# Designing an antibody Fv against YybR

The antibody Fv in this study covered a largely helical surface of the HTH-type transcriptional regulator YybR, bordered by loops and strands, where nonpolar side chains lie among polar and charged ones. All structures and binding changes described here are computational predictions, not experimental observations.

Target sequence: MKSEKKIIPSVTCPIFRAQKIISGKWKIYLLYLLSQGTKRFSDLYRETPGITQAMLSKQLRELEAAGIISRYVYPEIPPKVEYSLTELGQNFMPVLDELAKWSCTHLHPEEGEEKISGSA

Starting design: VH: QVQLVQSGAEVKKPGSSVKVSCKASGYGFEFFTFHWVRQAPGQGLEWMGWILLGIGSIQYNEKFKGRVTITADKSTSTAYMELSSLRSEDTAVYYCARKFIITIYWGQGTTVTVSS VL: DIQMTQSPSSLSASVGDRVTITCKASQNIIKNVAWYQQKPGKAPKSLISSASYLQSGVPSRFSGSGSGTDFTLTISSLQPEDFATYFCQQGQYPPYTFGQGTKVEIK

Here is the predicted structure of the unmutated complex.
Amino acid sequence: MKSEKKIIPSVTCPIFRAQKIISGKWKIYLLYLLSQGTKRFSDLYRETPGITQAMLSKQLRELEAAGIISRYVYPEIPPKVEYSLTELGQNFMPVLDELAKWSCTHLHPEEGEEKISGSA
Amino acid sequence: QVQLVQSGAEVKKPGSSVKVSCKASGYGFEFFTFHWVRQAPGQGLEWMGWILLGIGSIQYNEKFKGRVTITADKSTSTAYMELSSLRSEDTAVYYCARKFIITIYWGQGTTVTVSS
Amino acid sequence: DIQMTQSPSSLSASVGDRVTITCKASQNIIKNVAWYQQKPGKAPKSLISSASYLQSGVPSRFSGSGSGTDFTLTISSLQPEDFATYFCQQGQYPPYTFGQGTKVEIK
């Protein structure tokens, strides 16, 4: 018996393509941290309260597989491992900035004090 | 409008310390990285370090390790940079800069003159 | 430390000229380059981030390009207010070093 095929969004849909890259509890936040430059696993672990090491490793592997970050191993003892945004990841930063502006403006409705000051 | 207002000019003797303040207006102080950059007379810009208070992250340029201390106070929305064991080569304009992802704003600068 | 080398160190130009300033990194920094404008006695002003992203309020005559190690700031038609010193900065690896600057003067 043929079970029904699961209906999936078109693979050419720009939103679906973006969702496949950035979906995950921590992925957008990890990209924000990497916007500050290259970081080690221990830096990302310390800077992401509430993440487990296993979950951090999983999120980073998925981001690397998506081509938005890169992992570099320096040949020293013990090996030094660093993570950086790729060109694709760097090109995402303006989008992330707009997402943060939207969130600041709309997701904390009480508060002029919660509003990000405009640029001048 | 985002404004970063730095403390006034200082004249210091060699061997002393200086602490420069950078008061940020607006929301979200703990979510921004605050960088410290200096510029000696007639020279280029030199990165000293940064702080991101909300995650407790601080990084220093190794050139200044042991002499520079960067701190921040959320309640006053003020970042600080303290440089100790001053020498004449530390005479410069000291800038703070607030960065969030790709957006950066600069303070007006604080002139520190080290002379005996 | 990553060395950022700007070319030229200075240039003279007339209003309306196309001006090109280059910045070369001593190692691959992908696209993590910012460009700043500084006038005498003033703080730097951000022009470009991520090699090519124009900052809010910056005139469209400014543009940036490049990736890897070679980066360019272009002013398509120089205006009187554009006479200043321009700096690049890499943000990929600490310390986050600046180029030595390019002074753009009136001819």
């Amino acid at each position: 018996m043929k079970s029904e095929k699961k209906i999936i969004p078109s693979v050419t849909c720009p939103i679906f393509r973006a969702q496949k890259i950035i979906s995950g509890k921590w992925k957008i936040y990890l990209l924000y941290l990497l916007s500050q430059g290259t970081k080690r696993f221990s830096d990302l672990y310390r800077e992401t309260p509430g993440i487990t090491q296993a979950m951090l490793s999983k999120q980073l592997r998925e981001l690397e597989a998506a081509g938005i970050i890169s992992r570099y191993v320096y040949p020293e003892i013990p090996p030094k491992v660093e993570y950086s945004l790729t060109e694709l990841g760097q090109n995402f930063m303006p989008v992330l900035d707009e997402l943060a502006k939207w969130s600041c403006t709309h997701l904390h409705p009480e508060e002029g004090e919660e509003k990000i000051s405009g640029s001048a | 409008q985002v404004q970063l207002v730095q403390s006034g000019a200082e004249v210091k003797k060699p061997g002393s310390s200086v602490k420069v303040s950078c008061k940020a207006s607006g929301y979200g102080f703990e979510f921004f990285t605050f960088h410290w950059v200096r510029q000696a007379p007639g020279q280029g810009l030199e990165w000293m370090g940064w702080i991101l208070l909300g995650i407790g992250s601080i990084q220093y340029n190794e050139k200044f390790k042991g002499r520079v201390t960067i701190t921040a106070d959320k309640s006053t929305s003020t970042a600080y940079m303290e440089l100790s064991s001053l020498r004449s080569e530390d005479t410069a304009v000291y800038y703070c800069a607030r960065k969030f992802i790709i957006t950066i704003y600069w303070g007006q600068g604080t002139t520190v003159t080290v002379s005996s | 430390d990553i060395q950022m080398t700007q070319s030229p160190s200075s240039l003279s130009a007339s209003v309306g000229d196309r001006v090109t300033i280059t910045c070369k990194a001593s190692q691959n920094i992908i696209k993590n380059v910012a460009w700043y404008q500084q006038k005498p006695g003033k703080a730097p002003k951000s022009l470009i981030s991520s090699a090519s992203y124009l900052q809010s309020g910056v005139p469209s005559r400014f543009s940036g390009s490049g990736s890897g190690t070679d980066f360019t700031l272009t002013i398509s038609s120089l205006q009187p207010e554009d006479f200043a010193t321009y700096f690049c900065q890499q943000g990929q690896y600490p310390p986050y070093t600046f180029g030595q600057g390019t002074k753009v003067e009136i001819k």

The prefixes H: and L: mark the binder's heavy and light chains, and unprefixed residues belong to the target. Numbering is sequential along each chain.

At the start, CDR-H3 lay against Tyr32 and the helix running from Met93 to Ala100, while CDR-H2 reached Glu47. The light chain met a more polar region around Thr38, Glu87 and Gln90. Each round modified the running best and was compared with it.

## Round 1: H:G26K

H:Gly26, in CDR-H1, had no lasting contact with YybR. Its replacement by lysine left predicted binding about the same, and the starting design was retained. The lysine found no partner either, and a new hydrogen bond from H:Tyr27 to the Cys104 backbone brought no evident benefit.

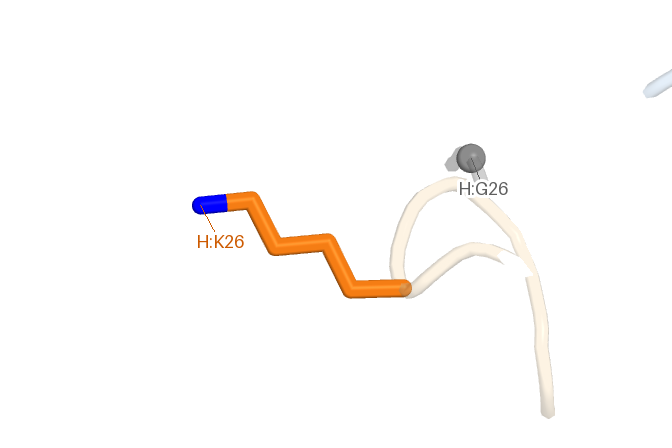
H:G26K, with the old binder overlaid on the new pose and no target residue near enough to draw; close-ups show old side chains in gray, new ones in orange and target residues in blue. In every panel, a dashed line is a polar contact in that particular model; the text goes by what most predictions agree on, which may be fewer bonds.

## Round 2: L:Y93R

L:Tyr93, in CDR-L3, rested against Thr38. Arginine here was predicted to strengthen binding, and this design became the running best. L:Arg93 kept the Thr38 contact while adding a hydrogen bond to Tyr74 and a salt bridge to Glu82, both on strands. Pairing a long, positive side chain with that carboxylate probably outweighed the loss of the hydrogen bond between H:Ser57 and Glu47.

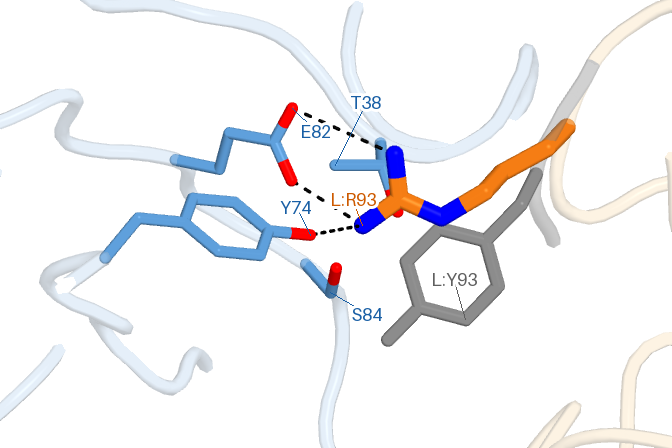
L:Y93R with Thr38, Tyr74, Glu82 and Ser84.

## Round 3: H:T103S and L:I30L

H:Thr103, in CDR-H3, was hydrogen-bonded to Asp97, and L:Ile30, in CDR-L1, now leaned on Glu87. The pair of replacements was expected to reduce affinity and was discarded. The serine only grazed Asp97, and the leucine only brushed Leu85 and Thr86. L:Arg93 also left Thr38 and approached the like-charged Lys80. Threonine's methyl group may have helped orient its hydroxyl, but neither replacement could be blamed alone.

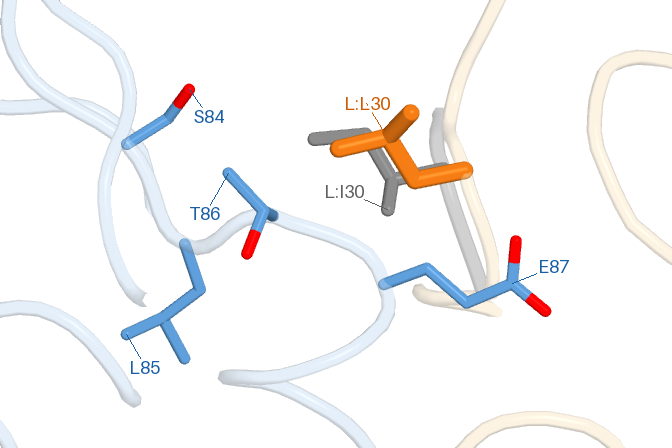
L:I30L with Ser84, Leu85, Thr86 and Glu87.

## Round 4: L:K31H and L:R93K

L:Lys31, in CDR-L1, lay against Glu87 and Gln90 and hydrogen-bonded to Asn91, while L:Arg93 engaged Thr38, Tyr74 and Glu82. The predicted effect was negative, so neither replacement was kept. Histidine preserved the contacts at its position but, being mostly uncharged, may have complemented Glu87 less well. L:Lys93 held Tyr74 and Glu82, yet lost Thr38 and came close to Lys80, a possible source of repulsion.

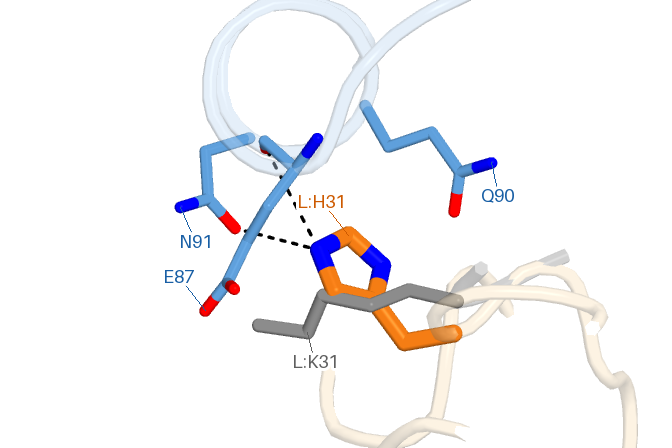
L:K31H with Glu87, Gln90 and Asn91.

## Round 5: H:F31L

H:Phe31, in CDR-H1, hydrogen-bonded to Tyr32 through its backbone. With leucine, expected affinity was essentially unchanged, and the running best stood. The bond survived, as it did not involve the side chain, suggesting that the aromatic ring contributed little.

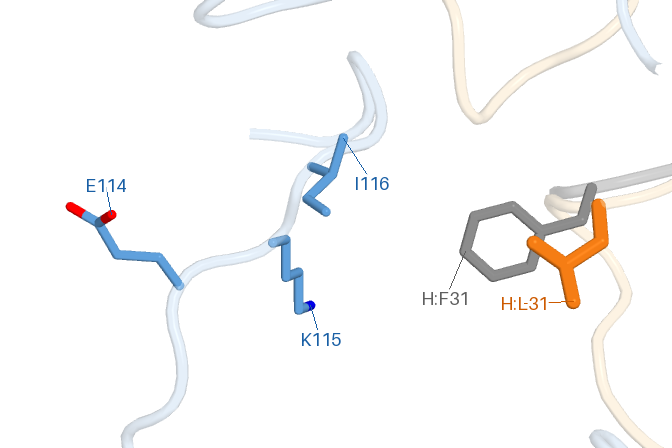
H:F31L with Glu114, Lys115 and Ile116.

## Round 6: L:I30L and L:Y53Q

L:Ile30 touched Glu87, and the ring of L:Tyr53, in CDR-L2, lay against Pro94. The variant was a far poorer predicted binder and was dropped. Leucine shifted to Tyr72, while glutamine gave up Pro94 for a hydrogen bond to Asn91. H:Ile101 lost Tyr32, L:Lys31 lost Gln90 and Asn91, and L:Arg93 neared Lys80. Aromatic rings sit well against proline, so removing this one was plausibly costly, although L:I30L may have contributed.

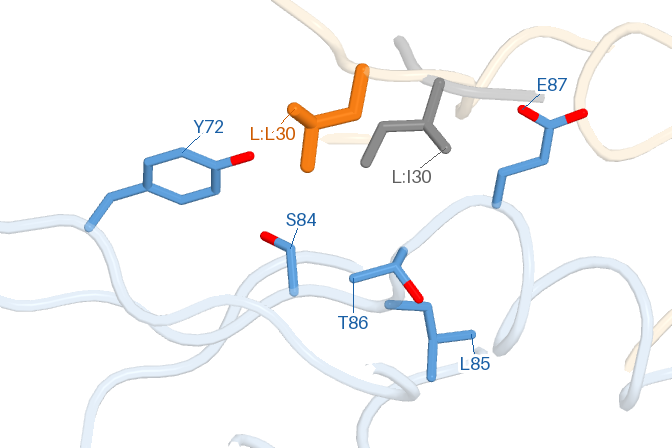
L:I30L with Tyr72, Ser84, Leu85, Thr86 and Glu87.

## Round 7: H:I55V and H:F100M

H:Ile55, in CDR-H2, contacted Glu47, and H:Phe100, in CDR-H3, contacted Tyr32 and Ala100. Together the replacements were expected to enhance affinity, and both joined L:Y93R in the running best. Valine touched Pro49 as well as Glu47. Methionine lay along Ala100 and Lys101, while H:Phe32 settled against Tyr32, Ala100 and Cys104. The slimmer, flexible methionine may have made room for that ring, though its effect was not separated from the valine's.

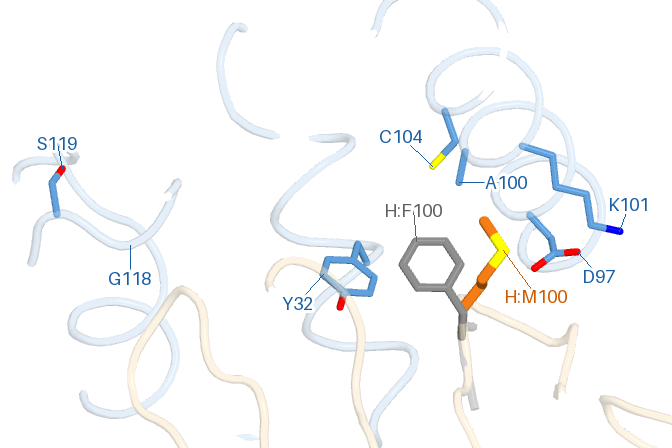
H:F100M with Tyr32, Asp97, Ala100, Lys101, Cys104, Gly118 and Ser119.

## Round 8: L:Q92N

L:Gln92, in CDR-L3, made a backbone-to-backbone hydrogen bond with Thr38 and further hydrogen bonds to Thr38 and Ser84. Shortening it to asparagine had a neutral predicted effect and was not adopted. The Thr38 bonds persisted while the Ser84 bond disappeared, so the latter seemed dispensable.

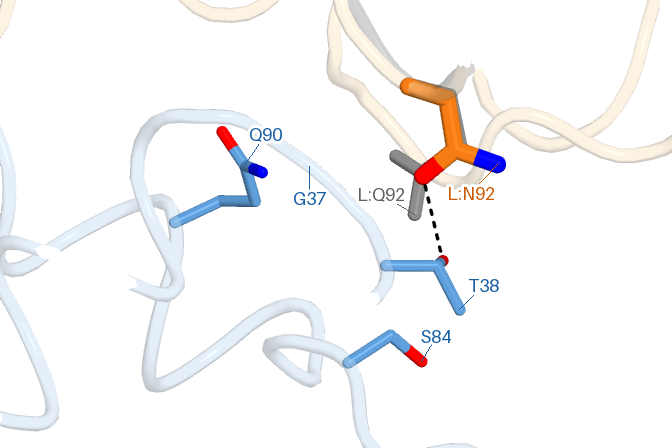
L:Q92N with Gly37, Thr38, Ser84 and Gln90.

## Round 9: H:G54I

H:Gly54, in CDR-H2, made no persistent contact with the target. Isoleucine was predicted neither to strengthen nor to weaken binding appreciably, so glycine stayed. The added side chain also failed to engage YybR, and presumably buried little of its surface.

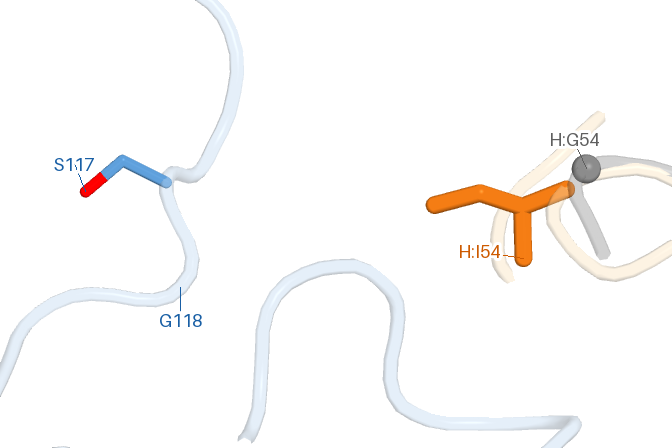
H:G54I with Ser117 and Gly118.

## Round 10: H:F31N and L:N32M

H:Phe31 had its backbone bond to Tyr32, and L:Asn32, in CDR-L1, rested against Gln90. The result was a comparable predicted binder and did not displace the running best. Methionine maintained the Gln90 contact, but H:Asn31 lost the Tyr32 bond. New contacts at Glu47 may have offset losses elsewhere, including that between H:Ile102 and Met93.

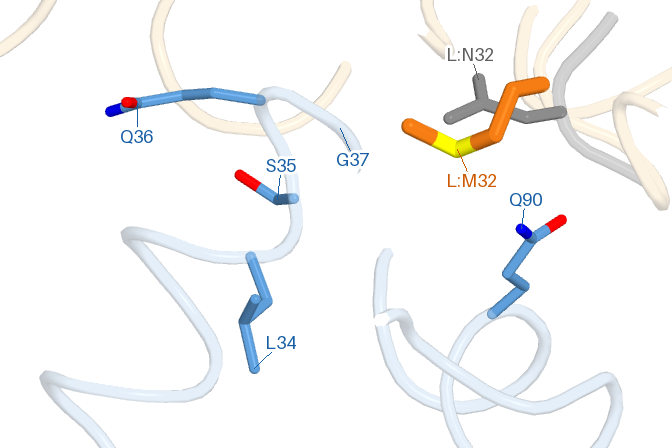
L:N32M with Leu34, Ser35, Gln36, Gly37 and Gln90.

## Round 11: L:R93K

L:Arg93 still engaged Thr38, Tyr74 and Glu82. Lysine, now introduced alone, left expected affinity about level, and arginine was retained. The Thr38 contact and Glu82 salt bridge remained without the Tyr74 bond, suggesting that positive charge mattered most. This also cast suspicion on L:K31H in round 4, although the heavy chain had since changed.

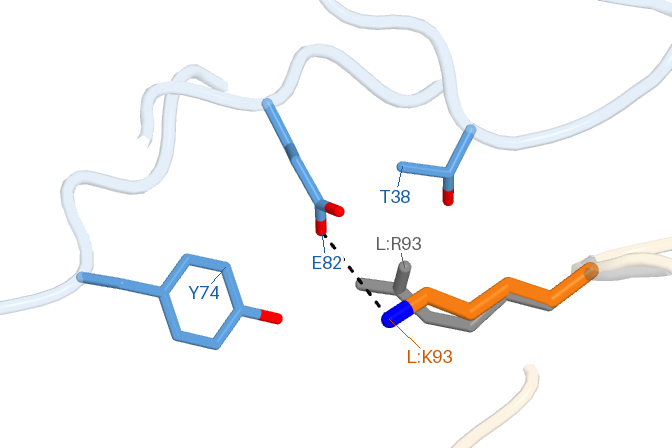
L:R93K with Thr38, Tyr74 and Glu82.

## Round 12: H:F31W and L:I30G

H:Phe31 bonded to Tyr32 through its backbone, and L:Ile30 lay against Glu87. Predicted binding hardly moved, and the pair was set aside. Tryptophan kept the backbone bond, glycine lost touch with the target, and L:Lys31 released Gln90 and Asn91. Those light-chain contacts therefore seemed expendable, making their loss a weak explanation for rounds 3 and 6.

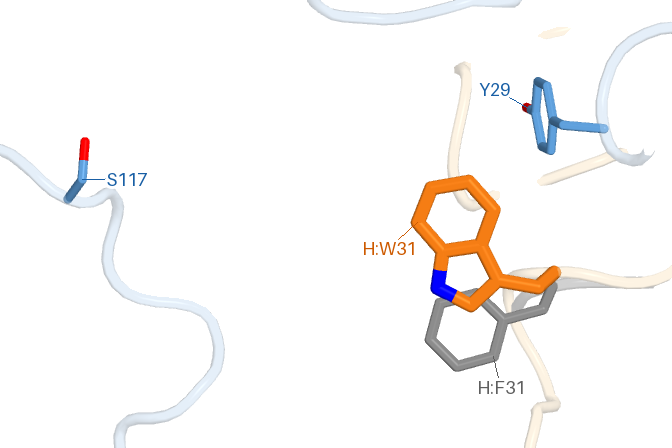
H:F31W with Tyr29 and Ser117.

## Round 13: H:S57G and H:T103Y

H:Ser57, in CDR-H2, hydrogen-bonded to Glu47. H:Thr103 bonded to Asp97 through both backbone and side chain, and also to Lys101, against which it rested. These replacements were predicted to weaken binding greatly and were rejected. Glycine made no contact, and tyrosine lay against Asp97 without the hydrogen bonds. H:Phe32 lost Tyr32 and Cys104, H:Met100 lost Lys101, and L:Arg93 approached Lys80. Since the Glu47 bond had been lost in round 2 without evident harm, the bulky tyrosine was the likelier, though unproven, cause.

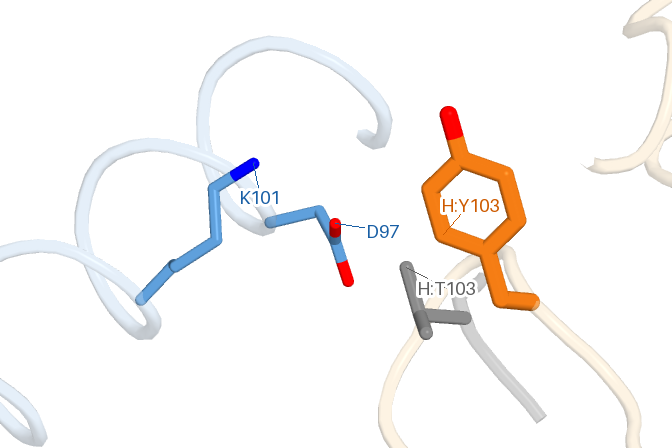
H:T103Y with Asp97 and Lys101.

## Round 14: H:F31W

This replacement was made alone at H:Phe31, whose link to the target was the backbone bond to Tyr32. The predicted effect was negligible, and phenylalanine remained. The bond held, while H:Tyr27 lost its contact with Cys104. Like leucine, tryptophan gained no side-chain partner, which probably explains the tolerance.

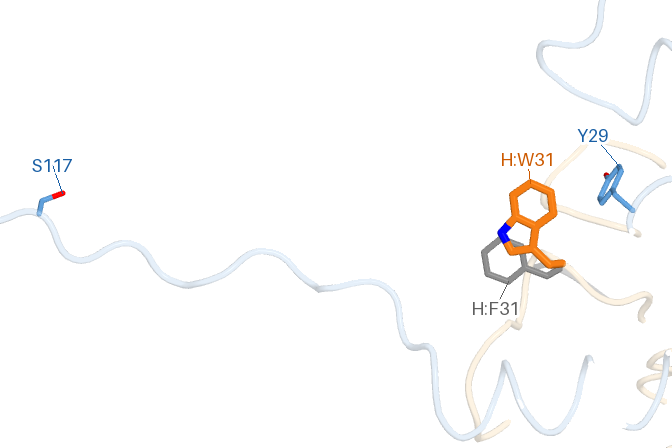
H:F31W with Tyr29 and Ser117.

## What the predictions favor for YybR

The best design overall came from round 7 and carried L:Y93R, H:I55V and H:F100M. It was a far better predicted binder than the starting Fv, with a confidently modelled interface.

Final design: VH: QVQLVQSGAEVKKPGSSVKVSCKASGYGFEFFTFHWVRQAPGQGLEWMGWILLGVGSIQYNEKFKGRVTITADKSTSTAYMELSSLRSEDTAVYYCARKMIITIYWGQGTTVTVSS VL: DIQMTQSPSSLSASVGDRVTITCKASQNIIKNVAWYQQKPGKAPKSLISSASYLQSGVPSRFSGSGSGTDFTLTISSLQPEDFATYFCQQGQRPPYTFGQGTKVEIK

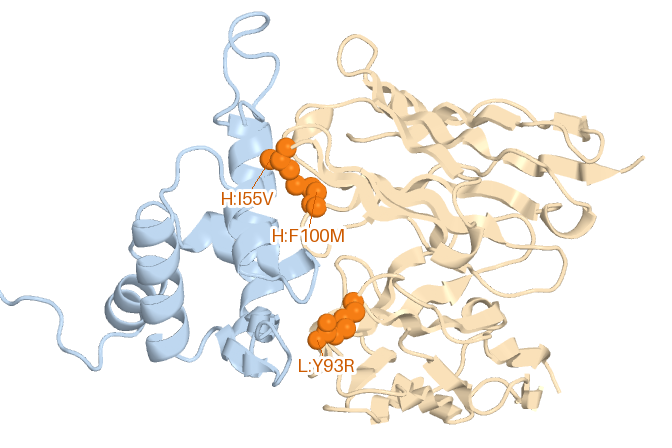
The final complex, with the target in pale blue, the binder in pale orange and side chains that differ from the start as orange spheres.

The predictions favor nonpolar side chains over Tyr32 and the helix from Met93 to Cys104, supplied by H:Phe32, H:Met100, H:Ile101 and H:Ile102. Within that patch, Asp97 and Lys101 appear to want a compact hydrogen-bonding partner such as H:Thr103. At the edges, the models favor a long, positive side chain at L:93 for Glu82 and, less certainly, an aromatic ring at L:53 for Pro94, lysine at L:31 near Glu87 and valine at H:55 near Pro49. An amide of either length at L:92 suits Thr38.

Changes to avoid, though seen only in pairs, include serine or tyrosine at H:103, glutamine at L:53, leucine at L:30 and histidine at L:31. A positive charge drifting toward Lys80 accompanied every predicted loss of affinity, whether as cause or symptom. The replacements at H:26, H:31 and H:54 offered no predicted gain, suggesting that added bulk or charge has little value unless it meets a complementary part of YybR.